Edits to a minibinder against 8-oxo-dGTP diphosphatase

The target was 8-oxo-dGTP diphosphatase from Bacillota.

Target sequence: MRMPLPVMAAIIQQGDQVLLCQRKEGALAGKWEFPGGKIENGETPEECLVREIQEELGITIQVGDIFQAVHSHYEHGDFLIIGYLARHVSGEITLRVHSACAWVDCRQLDNYDLADANIPIARSLKEKCNSTRTGVGSDGGTN

Starting minibinder: DDTEFLRELMRRFREEGGNYIAAFFMFFIIVESVEEGVDEEEFLERAEEYFEERGYELSEPTREFVAELFREFRRFRRRQ

Here is the predicted structure of the unmutated complex.
């Protein structure tokens, strides 16, 4: 059994928008992704994402719950992508490893050339976003 | 779904003081084993192989823990 490499991904939210980042180099250069990285020994997944996002984008995030896990088969290896919901807390985005970033409406994610592993996540986000907008009548209240 | 099972597995690993990288690998082994239709004995051999490759044995409490997770996920998938 070939064991996939676990990779943490942050679905960084601001209202109905999420942050996509464009890969600068490597086999997937030019593809868009949810930013993140490899978990290290002694880290929680949440610590990994806070560290990776600070290193890559210079911002502070608060990490929420697991949104989706995707097993992806690439020519260069297998990956288990674990997408965590997160929200932007503070800081201005500084591109340290990506060529571009964009805040993208959850319904428009499929307009971006996403890395394969991120496509199911984007699809699920679009479905969730459409469900809350077009769902049965609003409950209107606060709890 | 597989994500809901992963959330539950992570919750239990946090309670046990487990290694999060090991939790992700165990999630993968369980899902693949159930999808392939292997029985519990073969699942446990795969799990033991993973731990052996990392230089230690699957303790009896941990063995029962992962066997229960496998049975739970298998029951869930059979209803789907």
């Amino acid at each position: 059994m070939r064991m996939p490499l676990p990779v943490m991904a942050a679905i960084i939210q601001q209202g109905d928008q999420v942050l996509l980042c464009q890969r600068k180099e490597g086999a997937l250069a030019g593809k868009w992704e949810f930013p993140g990285g490899k978990i290290e020994n002694g880290e929680t997944p949440e610590e990994c994402l806070v560290r990776e996002i600070q290193e890559e984008l210079g911002i502070t995030i608060q990490v929420g719950d697991i949104f989706q896990a995707v097993h992806s088969h690439y020519e260069h290896g297998d990956f288990l992508i674990i997408g965590y919901l997160a929200r932007h807390v503070s800081g201005e985005i500084t591109l340290r490893v990506h060529s571009a970033c964009a805040w993208v409406d959850c319904r428009q994610l499929d307009n971006y050339d996403l890395a394969d592993a991120n496509i199911p996540i984007a699809r699920s986000l679009k479905e969730k976003c459409n469900s809350t907008r077009t769902g049965v009548g609003s409950d209107g209240g606060t709890n | 779904d597989d994500t809901e099972f992963l959330r539950e597995l992570m919750r239990r690993f946090r309670e046990e003081g487990g290694n999060y990288i090991a939790a992700f690998f165990m999630f993968f082994i369980i899902v693949e084993s159930v999808e392939e239709g292997v029985d519990e004995e073969e699942f446990l051999e795969r799990a033991e192989e993973y731990f052996e490759e990392r230089g230690y044995e699957l303790s009896e409490p941990t063995r029962e823990f992962v066997a229960e997770l496998f049975r739970e996920f298998r029951r869930f998938r059979r209803r789907q």

All structures, and every verdict on whether an edit strengthened, weakened or preserved binding, were computed rather than measured.

For the Asn19Tyr + Phe24Tyr + Ile29Ser mutant, predicted binding was far worse than for the starting design, which remained the reference. No reliable complex emerged. In the binder's second helix, Phe24 had filled a hydrophobic patch formed by the target's Pro6, Met8, Pro45 and Ile82, and Ile29 had rested on target Met3, while Asn19, in the preceding loop, grazed target Asn41. Adding hydroxyls at greasy contacts may have been costly, though the blame could not be divided.

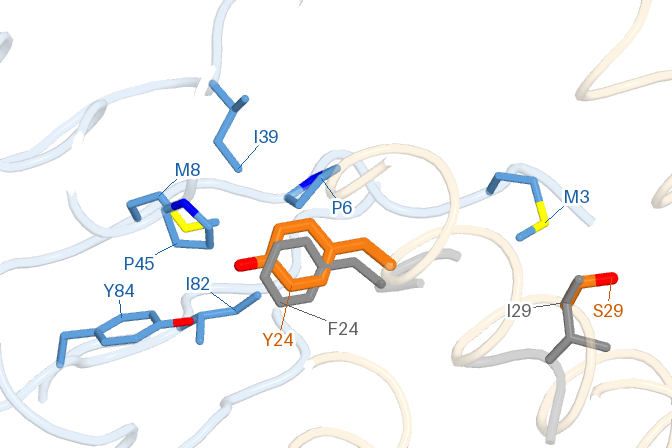
Phe24Tyr and Ile29Ser near target Met3, Pro6, Met8, Pro45 and Ile82, with old side chains gray, new ones orange and target residues blue. Here and below, any dashes link polar atoms that lie close in one sampled model; the description keeps to bonds found in a majority of the models.

With Tyr20Ala + Tyr56Phe + Ser59Thr, predicted binding improved, and this mutant became the reference. Tyr20, in the second helix, had lain against the target's Thr44 and Pro45, and alanine kept only the proline. Loop positions 56 and 59 had no lasting hold on the target before or after. A small, helix-friendly residue may seat better against Pro45, but the loop edits could also have helped.

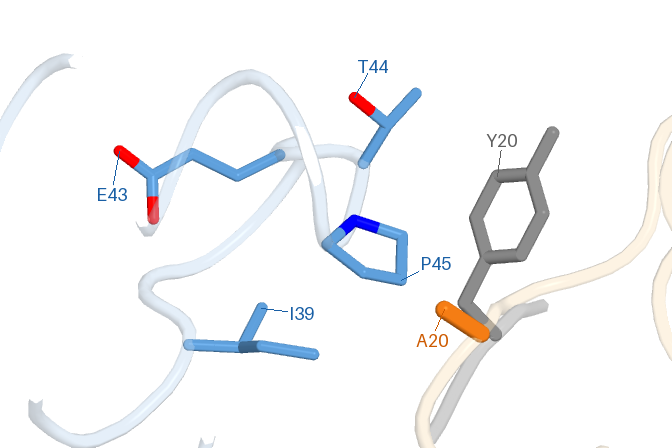
Tyr20Ala beside target Ile39, Glu43, Thr44 and Pro45.

The Tyr50Val + Phe73Tyr mutant looked like a large improvement in the predictions and took over as the reference. Tyr50, in the third helix, had made no consistent contact, whereas valine settled against the target's Met3. Position 73, in the fourth helix, stayed out of the interface. A compact hydrophobic group suits a flexible methionine, so Val50 was the likelier contributor, although it was not tested alone.

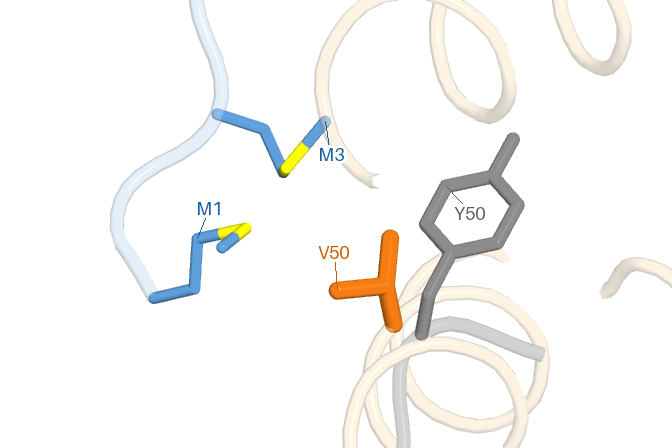
Tyr50Val with target Met1 and Met3.

For Arg14Tyr + Phe25Val + Arg46Ile, the modelled interface was much poorer, and the edits were dropped. Arg14, in the first helix, had formed a salt bridge with the target's Glu46, while tyrosine only brushed target Thr44 and Pro45. Phe25, in the second helix, had spanned target Met3 and Pro6, but valine reached just Met3. In the third helix, isoleucine all but lost Arg46's contact with target Met1. Any of these losses could have mattered.

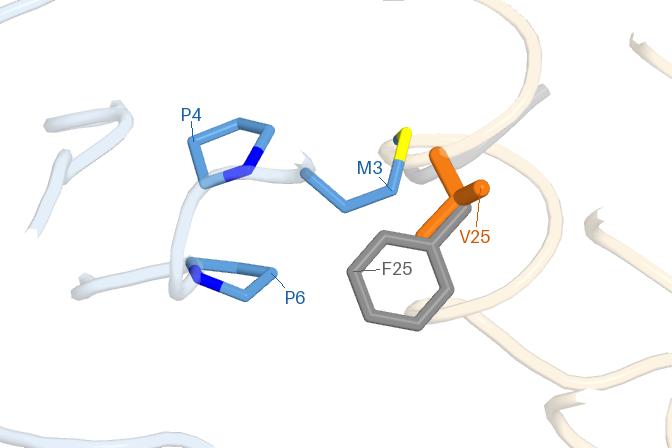
Phe25Val against target Met3, Pro4 and Pro6.

On making Met10Gln + Phe24Asn + Phe56Tyr, predicted binding suffered badly, and the reference stood. The binder could not be placed with confidence. Its first-helix Met10 had leaned on the target's Ile66, and Phe24 had covered the hydrophobic patch, so polar amides were probably poor substitutes. Position 56 merely returned to the tyrosine of the starting design.

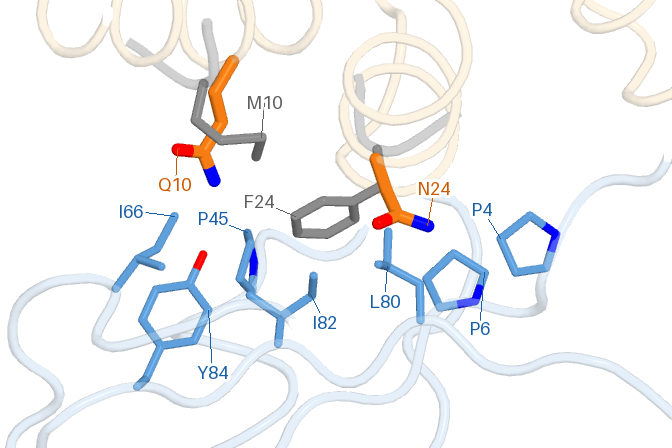
Phe24Asn and Met10Gln, laid onto the earlier design's pose, near target Pro6, Pro45, Ile66 and Ile82.

Leu6Pro + Phe24Pro + Phe25Val looked like a long step backward in the models and was discarded. No dependable pose was found. Leu6, in the first helix, had nestled against the target's Ile66 and Ile82. Proline lacks the amide hydrogen that a helix needs, so these edits probably distorted both main binding helices as well as removing hydrophobic bulk.

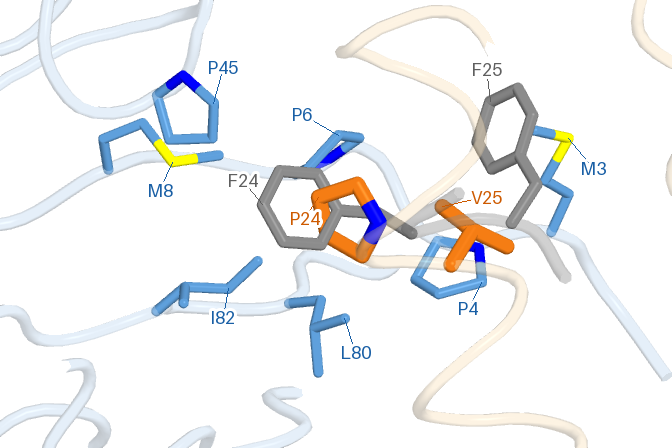
Phe24Pro and Phe25Val near target Met3, Pro6, Met8, Pro45 and Ile82.

For the Arg14Glu + Ile29Thr variant, binding was predicted to be far weaker, so the reference was kept. Glutamate abolished the salt bridge and put a like charge in the vicinity of the target's Glu46. Ile29 had touched target Met1 and Met3, and the smaller, more polar threonine held only Met1. Both replacements of Arg14 had now accompanied large losses, which suggested that the charge pair mattered.

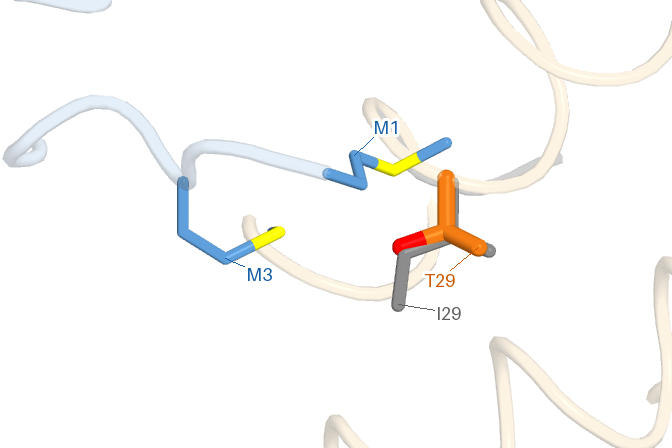
Ile29Thr beside target Met1 and Met3.

With Ile21Val + Arg46Gly + Phe56Pro, expected binding fell sharply, and nothing was carried forward. The docking became uncertain. Ile21, in the second helix, had fitted against the target's loop at Ile39 and Asn41, and Arg46 had lain along target Met1. Shortening both may have loosened the interface, while glycine in a helix and proline in the loop could have unsettled the fold.

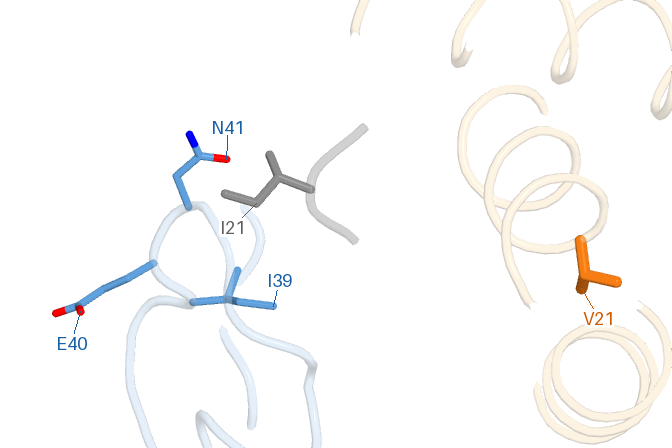
Ile21Val, laid onto the earlier design's pose, with target Ile39, Glu40 and Asn41.

The Phe24Tyr + Phe25Tyr + Phe56Met mutant was a predicted step backward and was set aside. Tyr24 kept the target's Pro6, Met8 and Ile82 and hydrogen-bonded to its Tyr84, but let go of Pro45. Tyr25 preserved the old contacts, Met56 lost a faint touch on target Asn41, and the binder's Phe27 settled onto target Leu80. The new hydrogen bond may not have repaid the cost of bringing hydroxyls into a nonpolar surface.

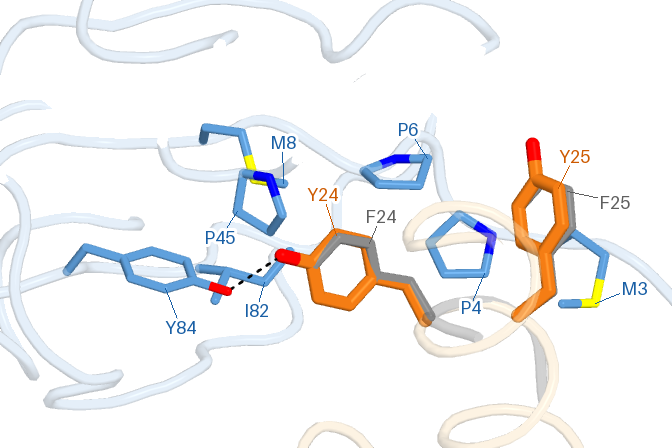
Phe24Tyr and Phe25Tyr with target Met3, Pro6, Met8, Pro45, Ile82 and Tyr84.

For Leu6Lys + Ala20Gly + Phe24Val, the computed interaction was far worse, and the reference held. There was no credible bound arrangement. Lysine introduced a charge where leucine had met the target's Ile66 and Ile82, glycine removed the methyl facing target Pro45, and valine was probably too short to span the Phe24 patch. Glycine and valine also favor helices less than the residues they replaced.

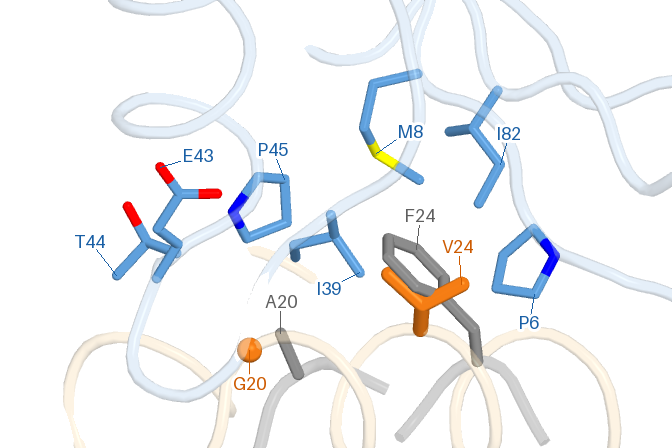
Phe24Val and Ala20Gly near target Pro6, Met8, Pro45 and Ile82.

After Arg7Thr + Ala20Val + Phe24Leu, predicted binding dropped steeply, and the mutant was rejected. Arg7, in the first helix, had lain against the target's Ile66 and hydrogen-bonded to its backbone, whereas threonine scarcely reached it. Val20 still met target Pro45, and Leu24 retained only target Ile82. The lost backbone bond was one plausible cause, and a branched residue at 20 may also have shifted the helix.

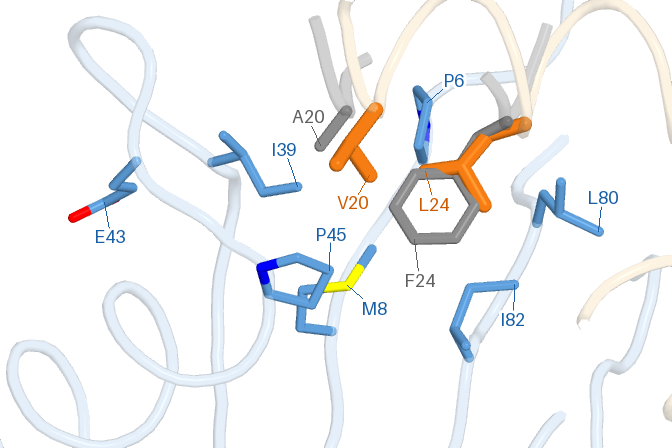
Phe24Leu and Ala20Val with target Pro6, Met8, Pro45 and Ile82.

Ile21Val + Ile29Phe + Arg46Trp looked like a major setback in the calculations and was not kept. Val21 held the target's Ile39 but lost Asn41. Phe29 still touched target Met1 and Met3, Trp46 still touched Met1, and the binder's Phe27 gained target Ala69. Such modest shifts did not explain so large a loss, though the bulky rings may have crowded the target's N terminus.

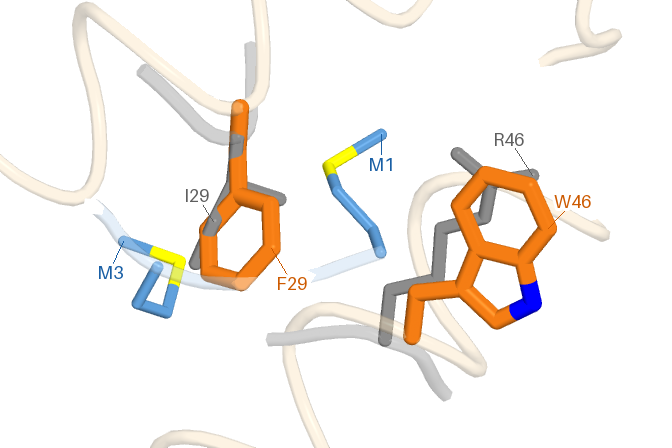
Ile29Phe and Arg46Trp around target Met1 and Met3.

For the Phe24Leu + Phe28Tyr + Ala67Arg variant, predicted binding was about the same, leaving the reference in place. Leu24 kept the target's Pro6 and Ile82 but gave up Met8 and Pro45, while the binder's Phe27 closed on target Leu80. Tyr28, in the second helix, met target Met1, Met3, Pro4 and His71 just as phenylalanine had, and position 67 in the fourth helix remained uninvolved. Leucine could evidently serve at 24 in this setting, pointing suspicion for the earlier loss toward Arg7Thr or Ala20Val.

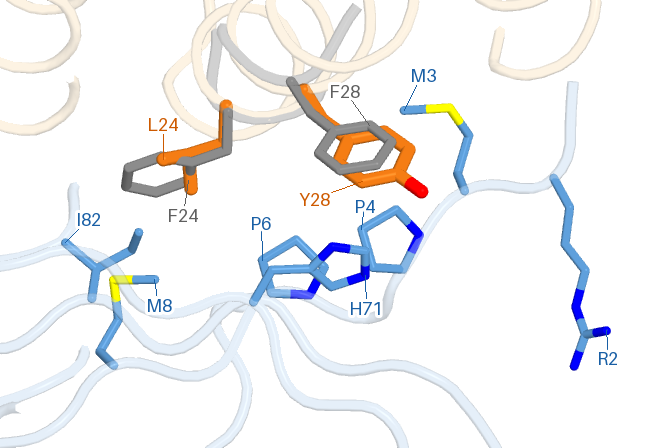
Phe28Tyr and Phe24Leu with target Met3, Pro4, Pro6, Met8, His71 and Ile82.

With Leu6Val + Phe27Leu, modelled binding deteriorated greatly, and both edits were abandoned. No convincing complex formed. Valine may have been too short to bridge the target's Ile66 and Ile82 as Leu6 had. Phe27, in the second helix, had only skimmed target Ala69 and Leu80, so any contribution from its ring may have lain in supporting the binder's own structure.

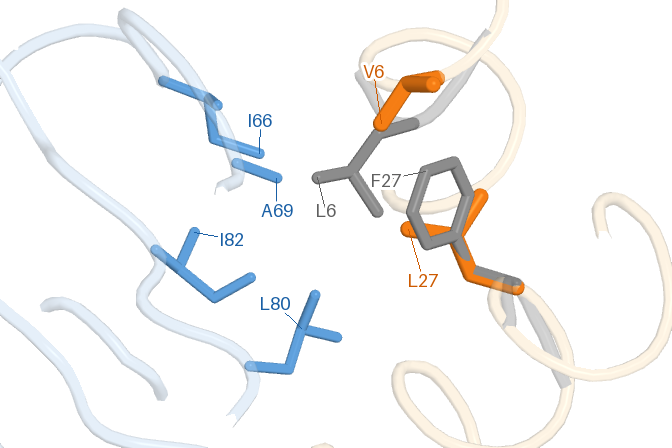
Leu6Val and Phe27Leu, laid onto the earlier design's pose, near target Ile66, Ala69, Leu80 and Ile82.

The Arg7Met + Met10Leu + Val50Ser mutant came out far behind the reference in predicted binding and went no further. Met7 still lay on the target's Ile66 but could not make arginine's backbone hydrogen bond. Leu10 only grazed target Pro45, Ile66 and Tyr84. Ser50 nearly lost target Met3, and the binder's Arg46 slipped off Met1. Phe24 picked up target Ile39, apparently too little to offset the loosening elsewhere.

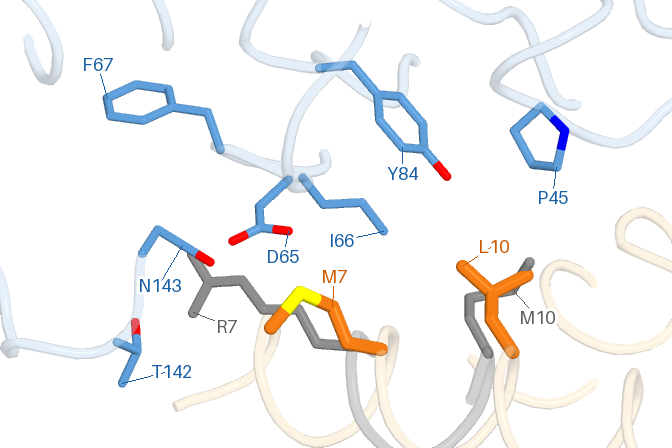
Arg7Met and Met10Leu near target Pro45, Asp65, Ile66 and Tyr84.

For Thr3Val + Arg54Glu + Arg79Ser, the interface was predicted to bind better, and this became the reference. Thr3, early in the first helix, had hovered over the target's Ile66 to Ala69, whereas valine sat firmly against the strand at Phe67 and Gln68. The binder's Arg7 now also engaged target Asp65, pairing with its charge. Glu54, in the third helix, gave up a faint contact with target Met3, and position 79 in the fourth made none either way. Trading a hydroxyl for a methyl at 3 may have seated the helix better, though the charge changes could have contributed.

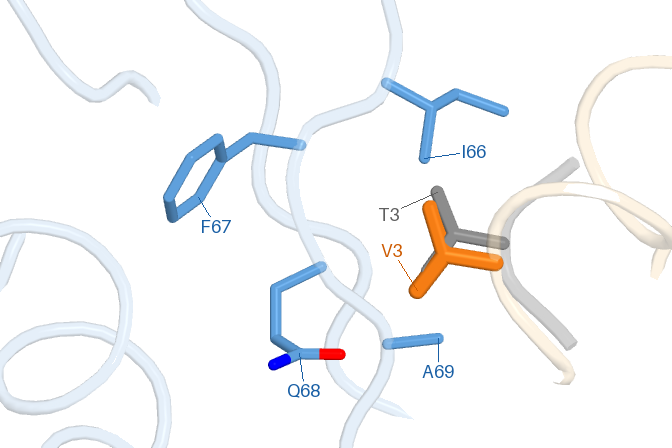
Thr3Val against target Ile66, Phe67, Gln68 and Ala69.

Phe24Leu + Phe28Tyr + Glu60Pro looked like a wash in the predictions and was not adopted. This time Leu24 held the target's Met8 and Ile82, losing Pro6 and Pro45, while the binder's Met10 took up Pro45. Tyr28 lost target Met1 but kept Met3, Pro4 and His71. Pro60, at the start of the fourth helix where proline is often tolerated, stayed clear of the target. Again, a neighbor may have made up for the smaller residue at 24.

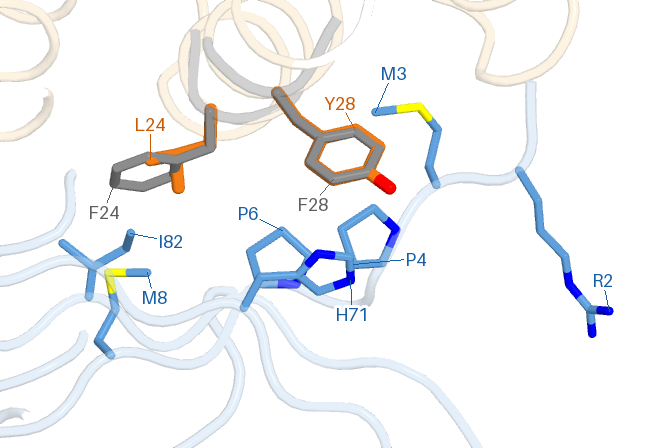
Phe24Leu and Phe28Tyr with target Met3, Pro4, Pro6, Met8, His71 and Ile82.

For the Arg7Gln + Phe27Ile + Phe56Leu variant, expected binding was much worse, and the reference survived. The model gave no trustworthy pose. Neutral glutamine could not reproduce Arg7's salt bridge with the target's Asp65. Phe27 and Phe56 had only light contacts, with target Leu80 and Asn41 respectively, so losing their rings may instead have disturbed the binder's own packing.

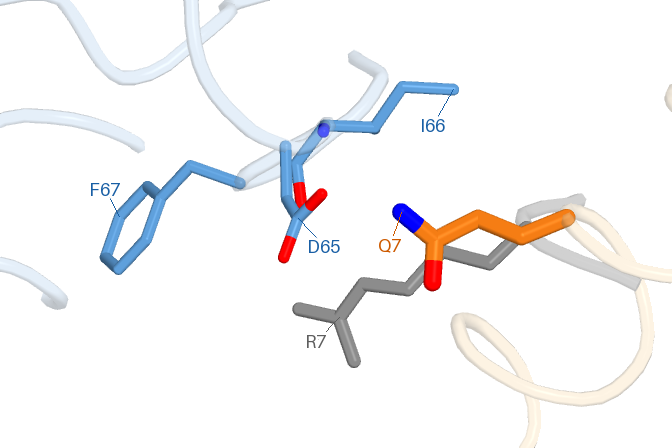
Arg7Gln beside target Asp65, Ile66 and Phe67.

The best design overall carried Thr3Val + Tyr20Ala + Tyr50Val + Arg54Glu + Tyr56Phe + Ser59Thr + Phe73Tyr + Arg79Ser. It was predicted to bind far better than the start, with a confidently modelled interface.

Final sequence: DDVEFLRELMRRFREEGGNAIAAFFMFFIIVESVEEGVDEEEFLERAEEVFEEEGFELTEPTREFVAELFREYRRFRRSQ

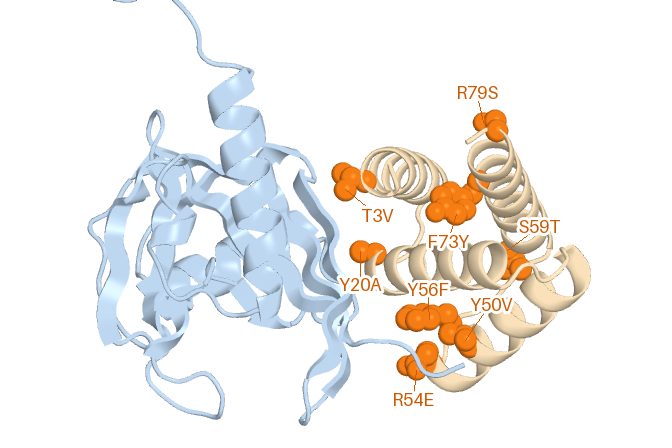
The whole final complex, with the target pale blue, the binder pale orange and side chains that differ from the start as orange spheres.

The predictions favored a hydrophobic face carried mainly by the binder's first two helices, though edits always came in groups and each preference is an inference. At its center, position 24 needed a sizable nonpolar residue over the target's Pro6, Met8, Pro45 and Ile82, with phenylalanine preferred and leucine tolerated alongside Tyr28. Leu6 suited target Ile66 and Ile82, and Ile21 suited target Ile39 and Asn41. Phe25, an aromatic at 28, Ile29, Arg46 and Val50 gathered around the target's methionine-rich N terminus. Compact side chains did well at the margins, with Val3 on target Phe67 and Gln68 and Ala20 on Pro45.

The models also favored Arg7 for the target's Asp65 and Ile66 backbone, and Arg14 for its Glu46. The changes to avoid were replacing either arginine, shortening Leu6, Ile21 or Phe25, removing the ring of Phe27, crowding target Met1 and Met3 with extra large rings, putting small polar or charged residues at the hydrophobic contacts, and placing proline or glycine within the binding helices.